# Mutating a nanobody against a DUF2442 domain-containing protein

Target, from Lentzea albidocapillata: MTSAQETTNQPQQRRRIECKDALGRARTLEVFLNDEGRLCLSVPVGGSAQLDWFDVDVLSAYVDVLRRQMPGTGAW

Starting nanobody: QVQLVESGGGLVQPGGSLRLSCAASGISGDILLMGWYRQAPGKQRELVARSSPGGYTKYADSVKGRFTISRDNDKSTVYLQMNSLKPEDTAVYYCNIAYYDDSTGTYTDSWGQGTQVTVSS

The site has a helical stretch, target W53 to Q69, where aromatic and aliphatic side chains lie among charged ones, and a loop and strand spanning target Q12 to R15. Numbering is sequential along each chain, not an antibody scheme.

All structures and binding effects here are model predictions, untested by experiment. Each design mutates the reference, the best nanobody so far, and is compared with it.

## L33→I and R50→N

The modelled interface improves, making this the reference. In CDR1, I33 covers target F54 and V58 as leucine did. In CDR2, N50 stays against target F54 but gives up arginine's salt bridge to target E18. Binder L32 and P53 gain packing on target A61 and D57, respectively, which may compensate.

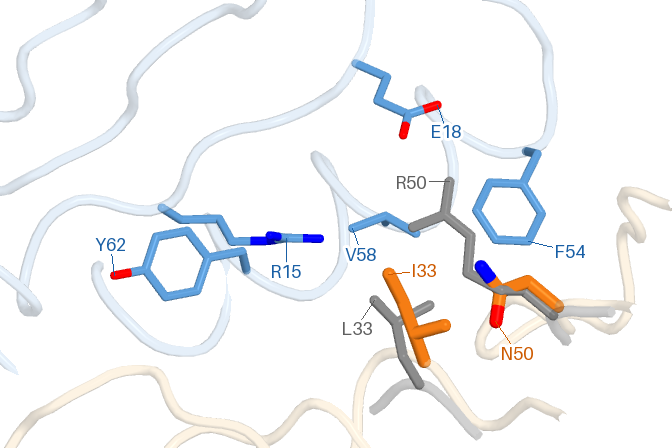
L33→I and R50→N near target E18, F54 and V58, with old side chains gray, new ones orange and target residues blue. Here and below, any dashes link polar atoms that lie close in one sampled model; the text follows the consensus of the predictions, so the two can differ.

## A98→D and Y107→F

Predicted affinity increases greatly, and both CDR3 mutations are kept. Alanine had no stable contact, whereas D98 pairs its negative charge with target R15 and hydrogen-bonds to target Y62. F107 retains tyrosine's contacts and adds target Q12, Q13, V65 and L66. Binder D102 also gains a salt bridge to target R68. Either mutation could drive the gain.

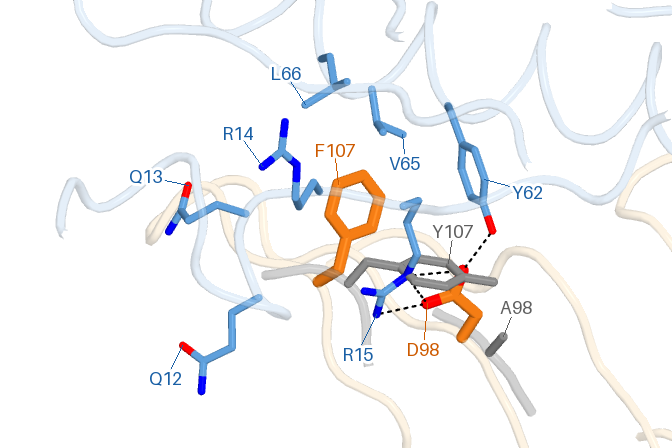
A98→D and Y107→F beside target R15, Y62, V65 and L66.

## Y56→H, F107→V and T108→V

The modelled interface deteriorates sharply. H56 keeps target W53 and F54 but loses D57, and V108 gives up threonine's faint touch on target R15. V107 no longer reaches target Y62, V65 or L66, so lost nonpolar packing is a likely cost.

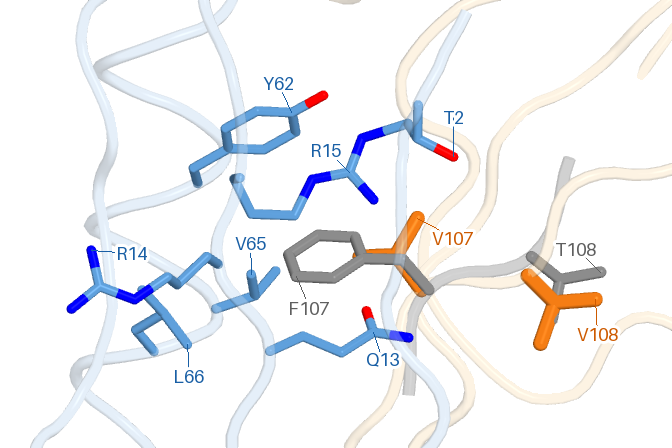
F107→V and T108→V near target R15, Y62, V65 and L66.

## I33→M and Y100→K

Predicted affinity decreases. M33 adds target F54 to its V58 contact. In CDR3, K100 hydrogen-bonds to target Q69 and the V65 backbone but loses tyrosine's packing on L66. The bridge from binder D102 to target R68 also breaks, perhaps because lysine brings a positive charge near that arginine.

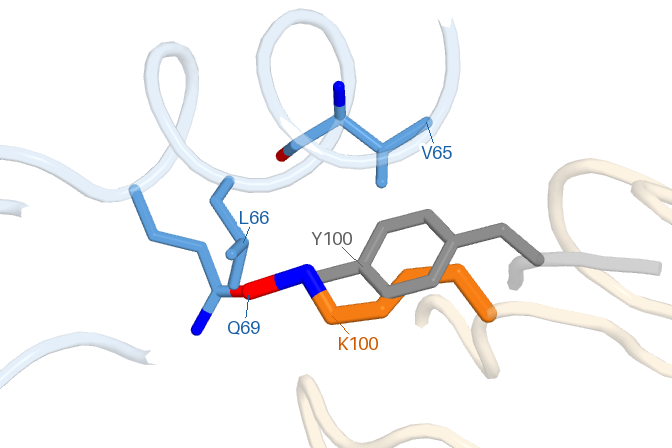
Y100→K beside target V65, L66 and Q69.

## L32→R and D102→Q

A large decrease in predicted affinity follows. R32 adds target A61 to leucine's Y62 contact, but neutral Q102 loses aspartate's links to target R68 and Q69. Binder D30 releases target R68 too, leaving that arginine without either acidic partner, a plausible cause.

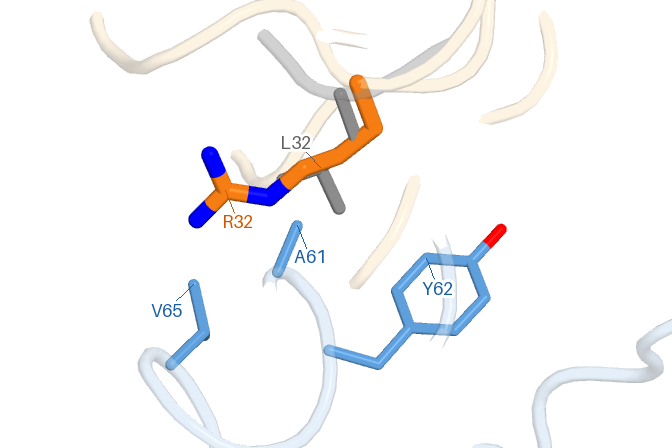
L32→R beside target A61, Y62 and V65.

## D98→L and Y100→N

The modelled interface deteriorates markedly. L98 rests against target Y62 but cannot reproduce aspartate's hydrogen bond to it or the salt bridge to target R15. The smaller N100 holds target V65 and loses L66. Both charge pairing and nonpolar coverage shrink, and either could matter.

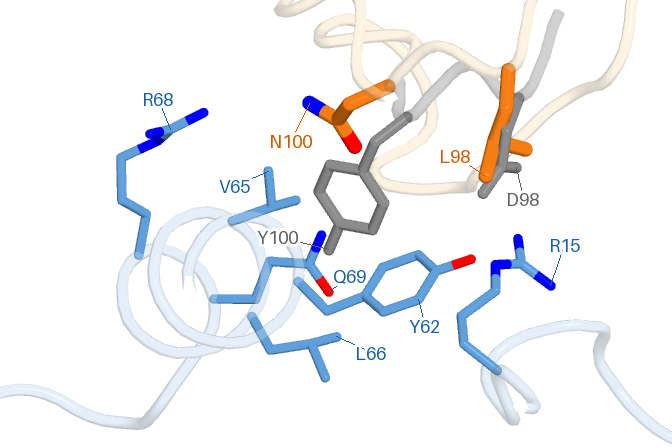
D98→L and Y100→N near target R15, Y62, V65 and L66.

## Y100→F and G105→P

Predicted affinity is essentially unchanged, so the reference stays. F100 keeps target V65 and trades L66 for Q69, suggesting that tyrosine's hydroxyl is dispensable. P105 also leans on target Q69, where glycine only grazed Q13.

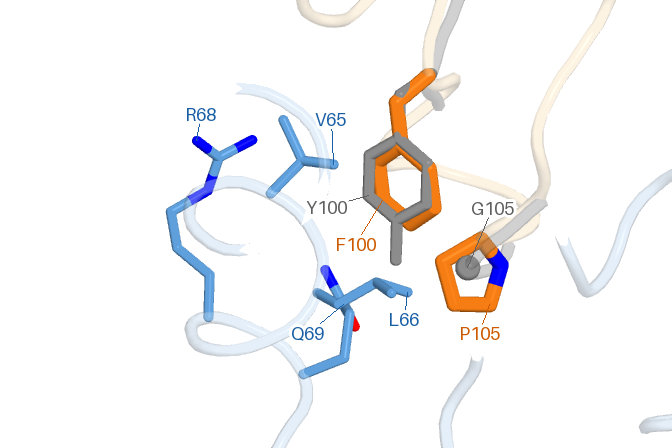
Y100→F and G105→P beside target V65, L66 and Q69.

## S52→R and G105→T

Predicted affinity decreases steeply. Serine lay against target F54 and hydrogen-bonded to D57; R52 exchanges these contacts for a salt bridge to target D55. T105 reaches target Q69. Binder N50, G54 and K58 each lose a contact, suggesting that the long arginine displaces CDR2.

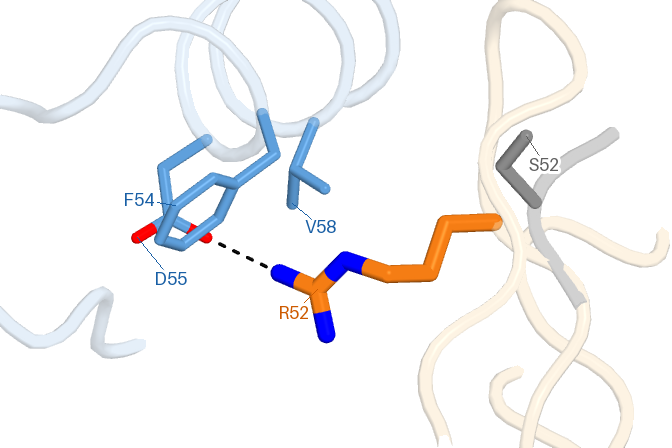
S52→R near target F54, D55 and V58, with the old binder laid onto the new pose.

## D102→L and F107→Y

The modelled interface deteriorates. L102 loses aspartate's links to target R68 and Q69. Y107 hydrogen-bonds to target R15 but leaves Q12, Q13, V65 and L66, while binder D98 loses its hydrogen bond to target Y62. This design cannot separate the missing charge from the added hydroxyl.

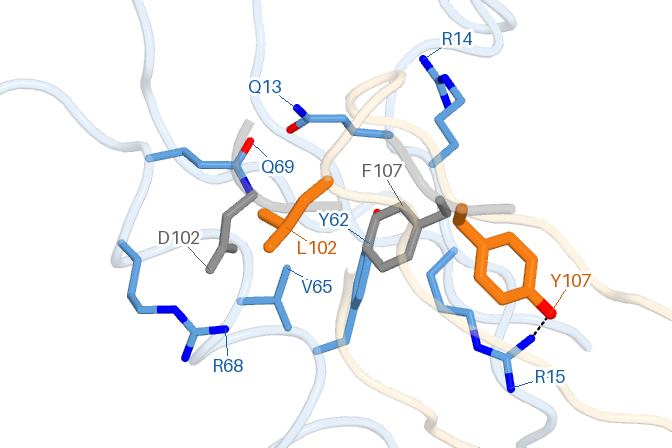
D102→L and F107→Y near target R15, Y62, R68 and Q69.

## G105→R and F107→W

The modelled interface holds about level, and neither mutation is kept. R105, like glycine, only brushes the target. W107 moves the backbone hydrogen bond from target Q12 to Q13 and still covers R15, Y62, V65 and L66, so a larger ring seems to fit.

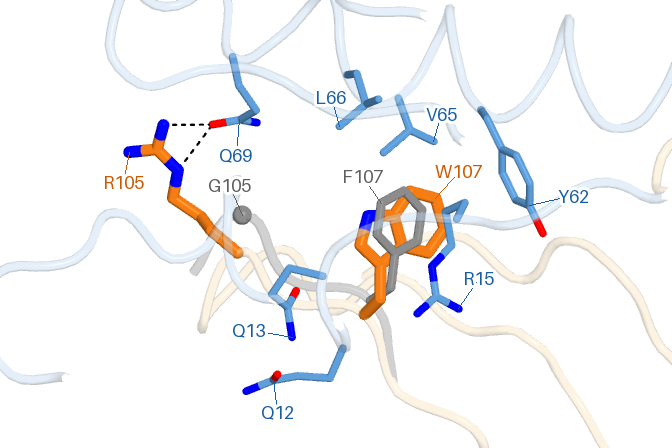
G105→R and F107→W near target Q13, R15, Y62 and L66.

## L32→I, Y100→W and G105→L

Predicted affinity increases, and all three mutations enter the reference. I32 adds target A61 to Y62, while W100 extends its packing from target V65 and L66 to Q69. L105 turns a faint contact with target Q13 into a backbone hydrogen bond. Broader coverage of the helix may help, though no single mutation can be credited.

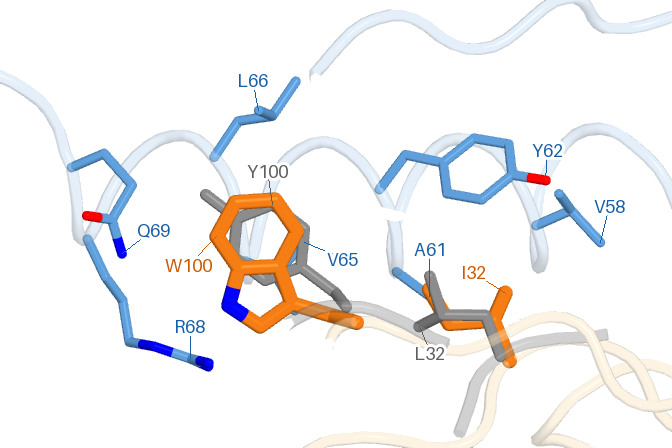
L32→I and Y100→W beside target A61, Y62, V65, L66 and Q69.

## S52→R, Y56→F and F107→P

The modelled interface deteriorates severely, and the nanobody cannot be placed reliably enough to read contacts. Chemically, R52 adds bulk near target D57, F56 removes a hydroxyl, and P107 lacks both the aromatic ring and the backbone NH of phenylalanine, which bonded to target Q12 through its main chain.

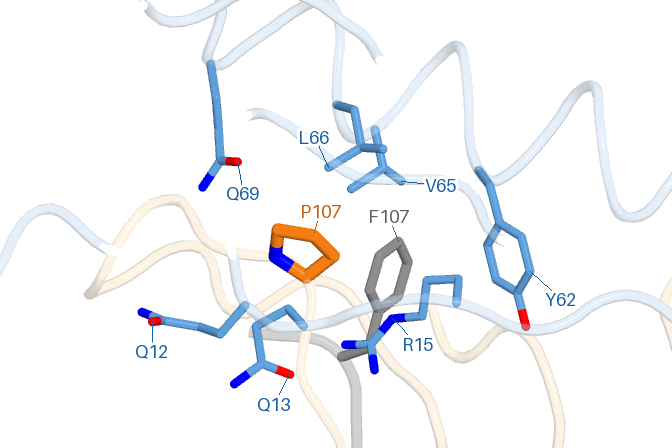
F107→P near target Q12, R15 and Y62.

## S51→L and S52→W

Predicted affinity decreases. L51 loses serine's light touch on target F54. W52 packs against target F54 and V58 but hydrogen-bonds to D55 instead of D57. Binder G54 and Y56 also release target D57, again suggesting that bulk unsettles CDR2.

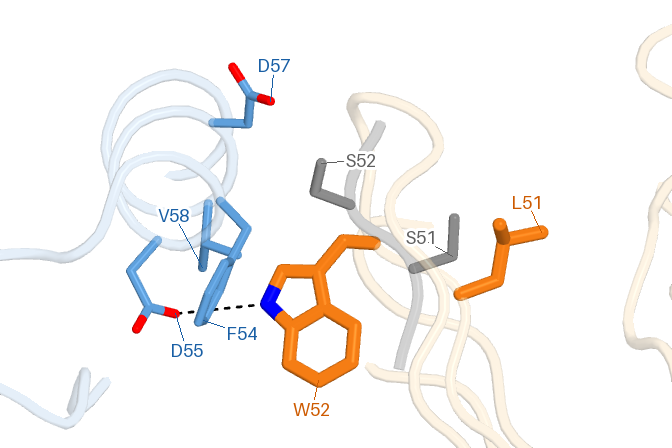
S51→L and S52→W near target F54, D55, D57 and V58.

## W100→Y and F107→S

Here the modelled interface deteriorates greatly. Y100 keeps target V65 and L66 but loses Q69. S107 replaces all of phenylalanine's packing with a hydrogen bond to target R15. Since earlier references carried Y100, the missing ring at 107 is probably the larger cost.

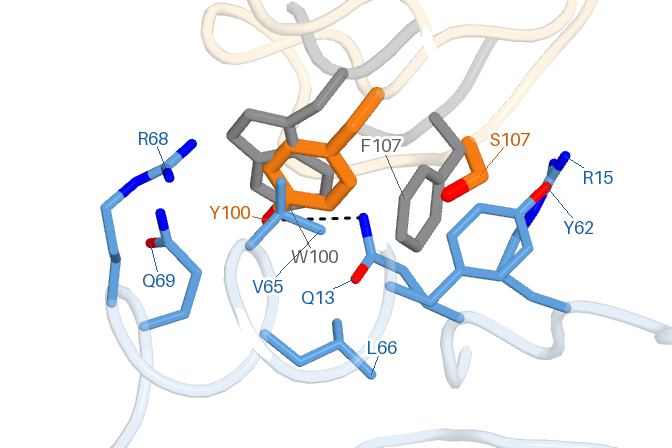
W100→Y and F107→S near target R15, Y62, V65 and L66.

## S51→E and S52→N

This pair decreases predicted affinity. E51, like serine, just skims target F54, but brings a negative charge toward an acidic region. N52 preserves serine's contacts and adds a hydrogen bond to the target F54 backbone. Yet binder G54 and Y56 again lose target D57, so even modest growth may disturb the loop.

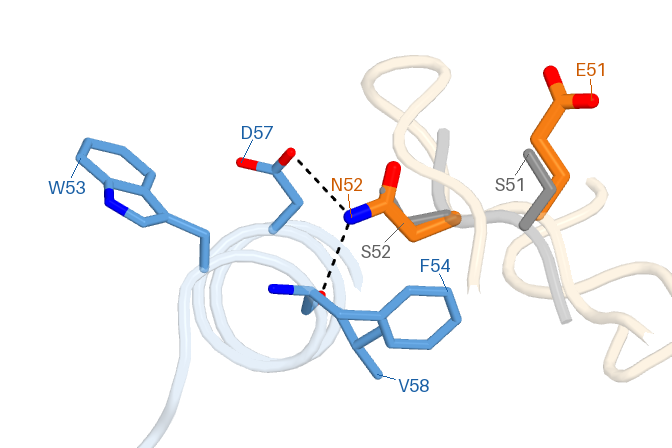
S51→E and S52→N near target W53, F54 and D57.

## G54→S, F107→Y and T108→K

Predicted affinity stays much the same, as does the reference. S54 adds a second hydrogen bond to target D57, while K108 loses threonine's backbone bond to target R15. Y107 loses the bond to target Q12 but covers Y62, V65 and L66 this time, so tyrosine appears tolerable in this setting.

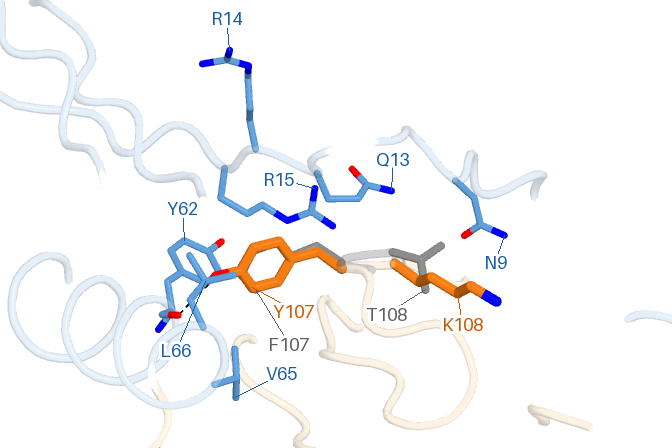
F107→Y and T108→K near target R15, Y62 and L66, with the old binder laid onto the new pose.

## What this target wants from a binder

The best design carries L32→I, L33→I, R50→N, A98→D, Y100→W, G105→L and Y107→F. Its modelled interface is confidently placed and greatly improved over the start.

Final nanobody: QVQLVESGGGLVQPGGSLRLSCAASGISGDIIIMGWYRQAPGKQRELVANSSPGGYTKYADSVKGRFTISRDNDKSTVYLQMNSLKPEDTAVYYCNIDYWDDSTLTFTDSWGQGTQVTVSS

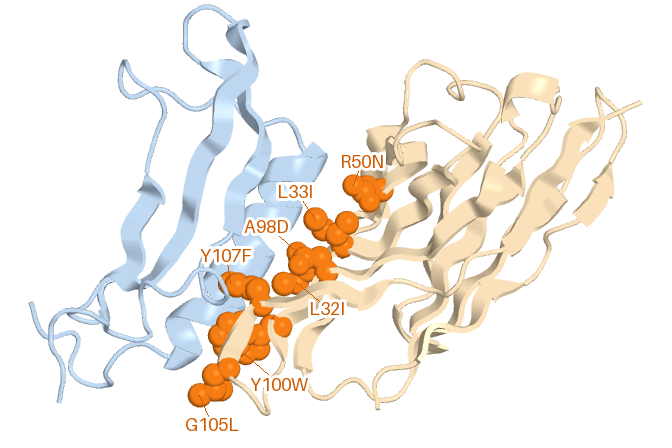
The final complex, with the target pale blue, the binder pale orange and side chains that differ from the start as orange spheres.

The predictions favor aromatic rings at binder 107, spanning target R15, Y62, V65 and L66, and at binder 100, over target V65 and L66. They favor acidic partners for the target's arginines: D98 for R15, and D30 and D102 for R68. Aliphatic side chains at binder 32 and 33 cover target V58, A61 and Y62, while binder 105 tolerates varied chemistry.

In CDR2, they favor a small serine at 52, which with binder G54 and Y56 holds target D57, while binder K58 pairs with target D52 and D55.

These preferences are inferred from combined mutations. They argue against enlarging binder 52, removing the ring at 100 or 107, or neutralizing 98 or 102, even when the replacement offers a new contact of its own.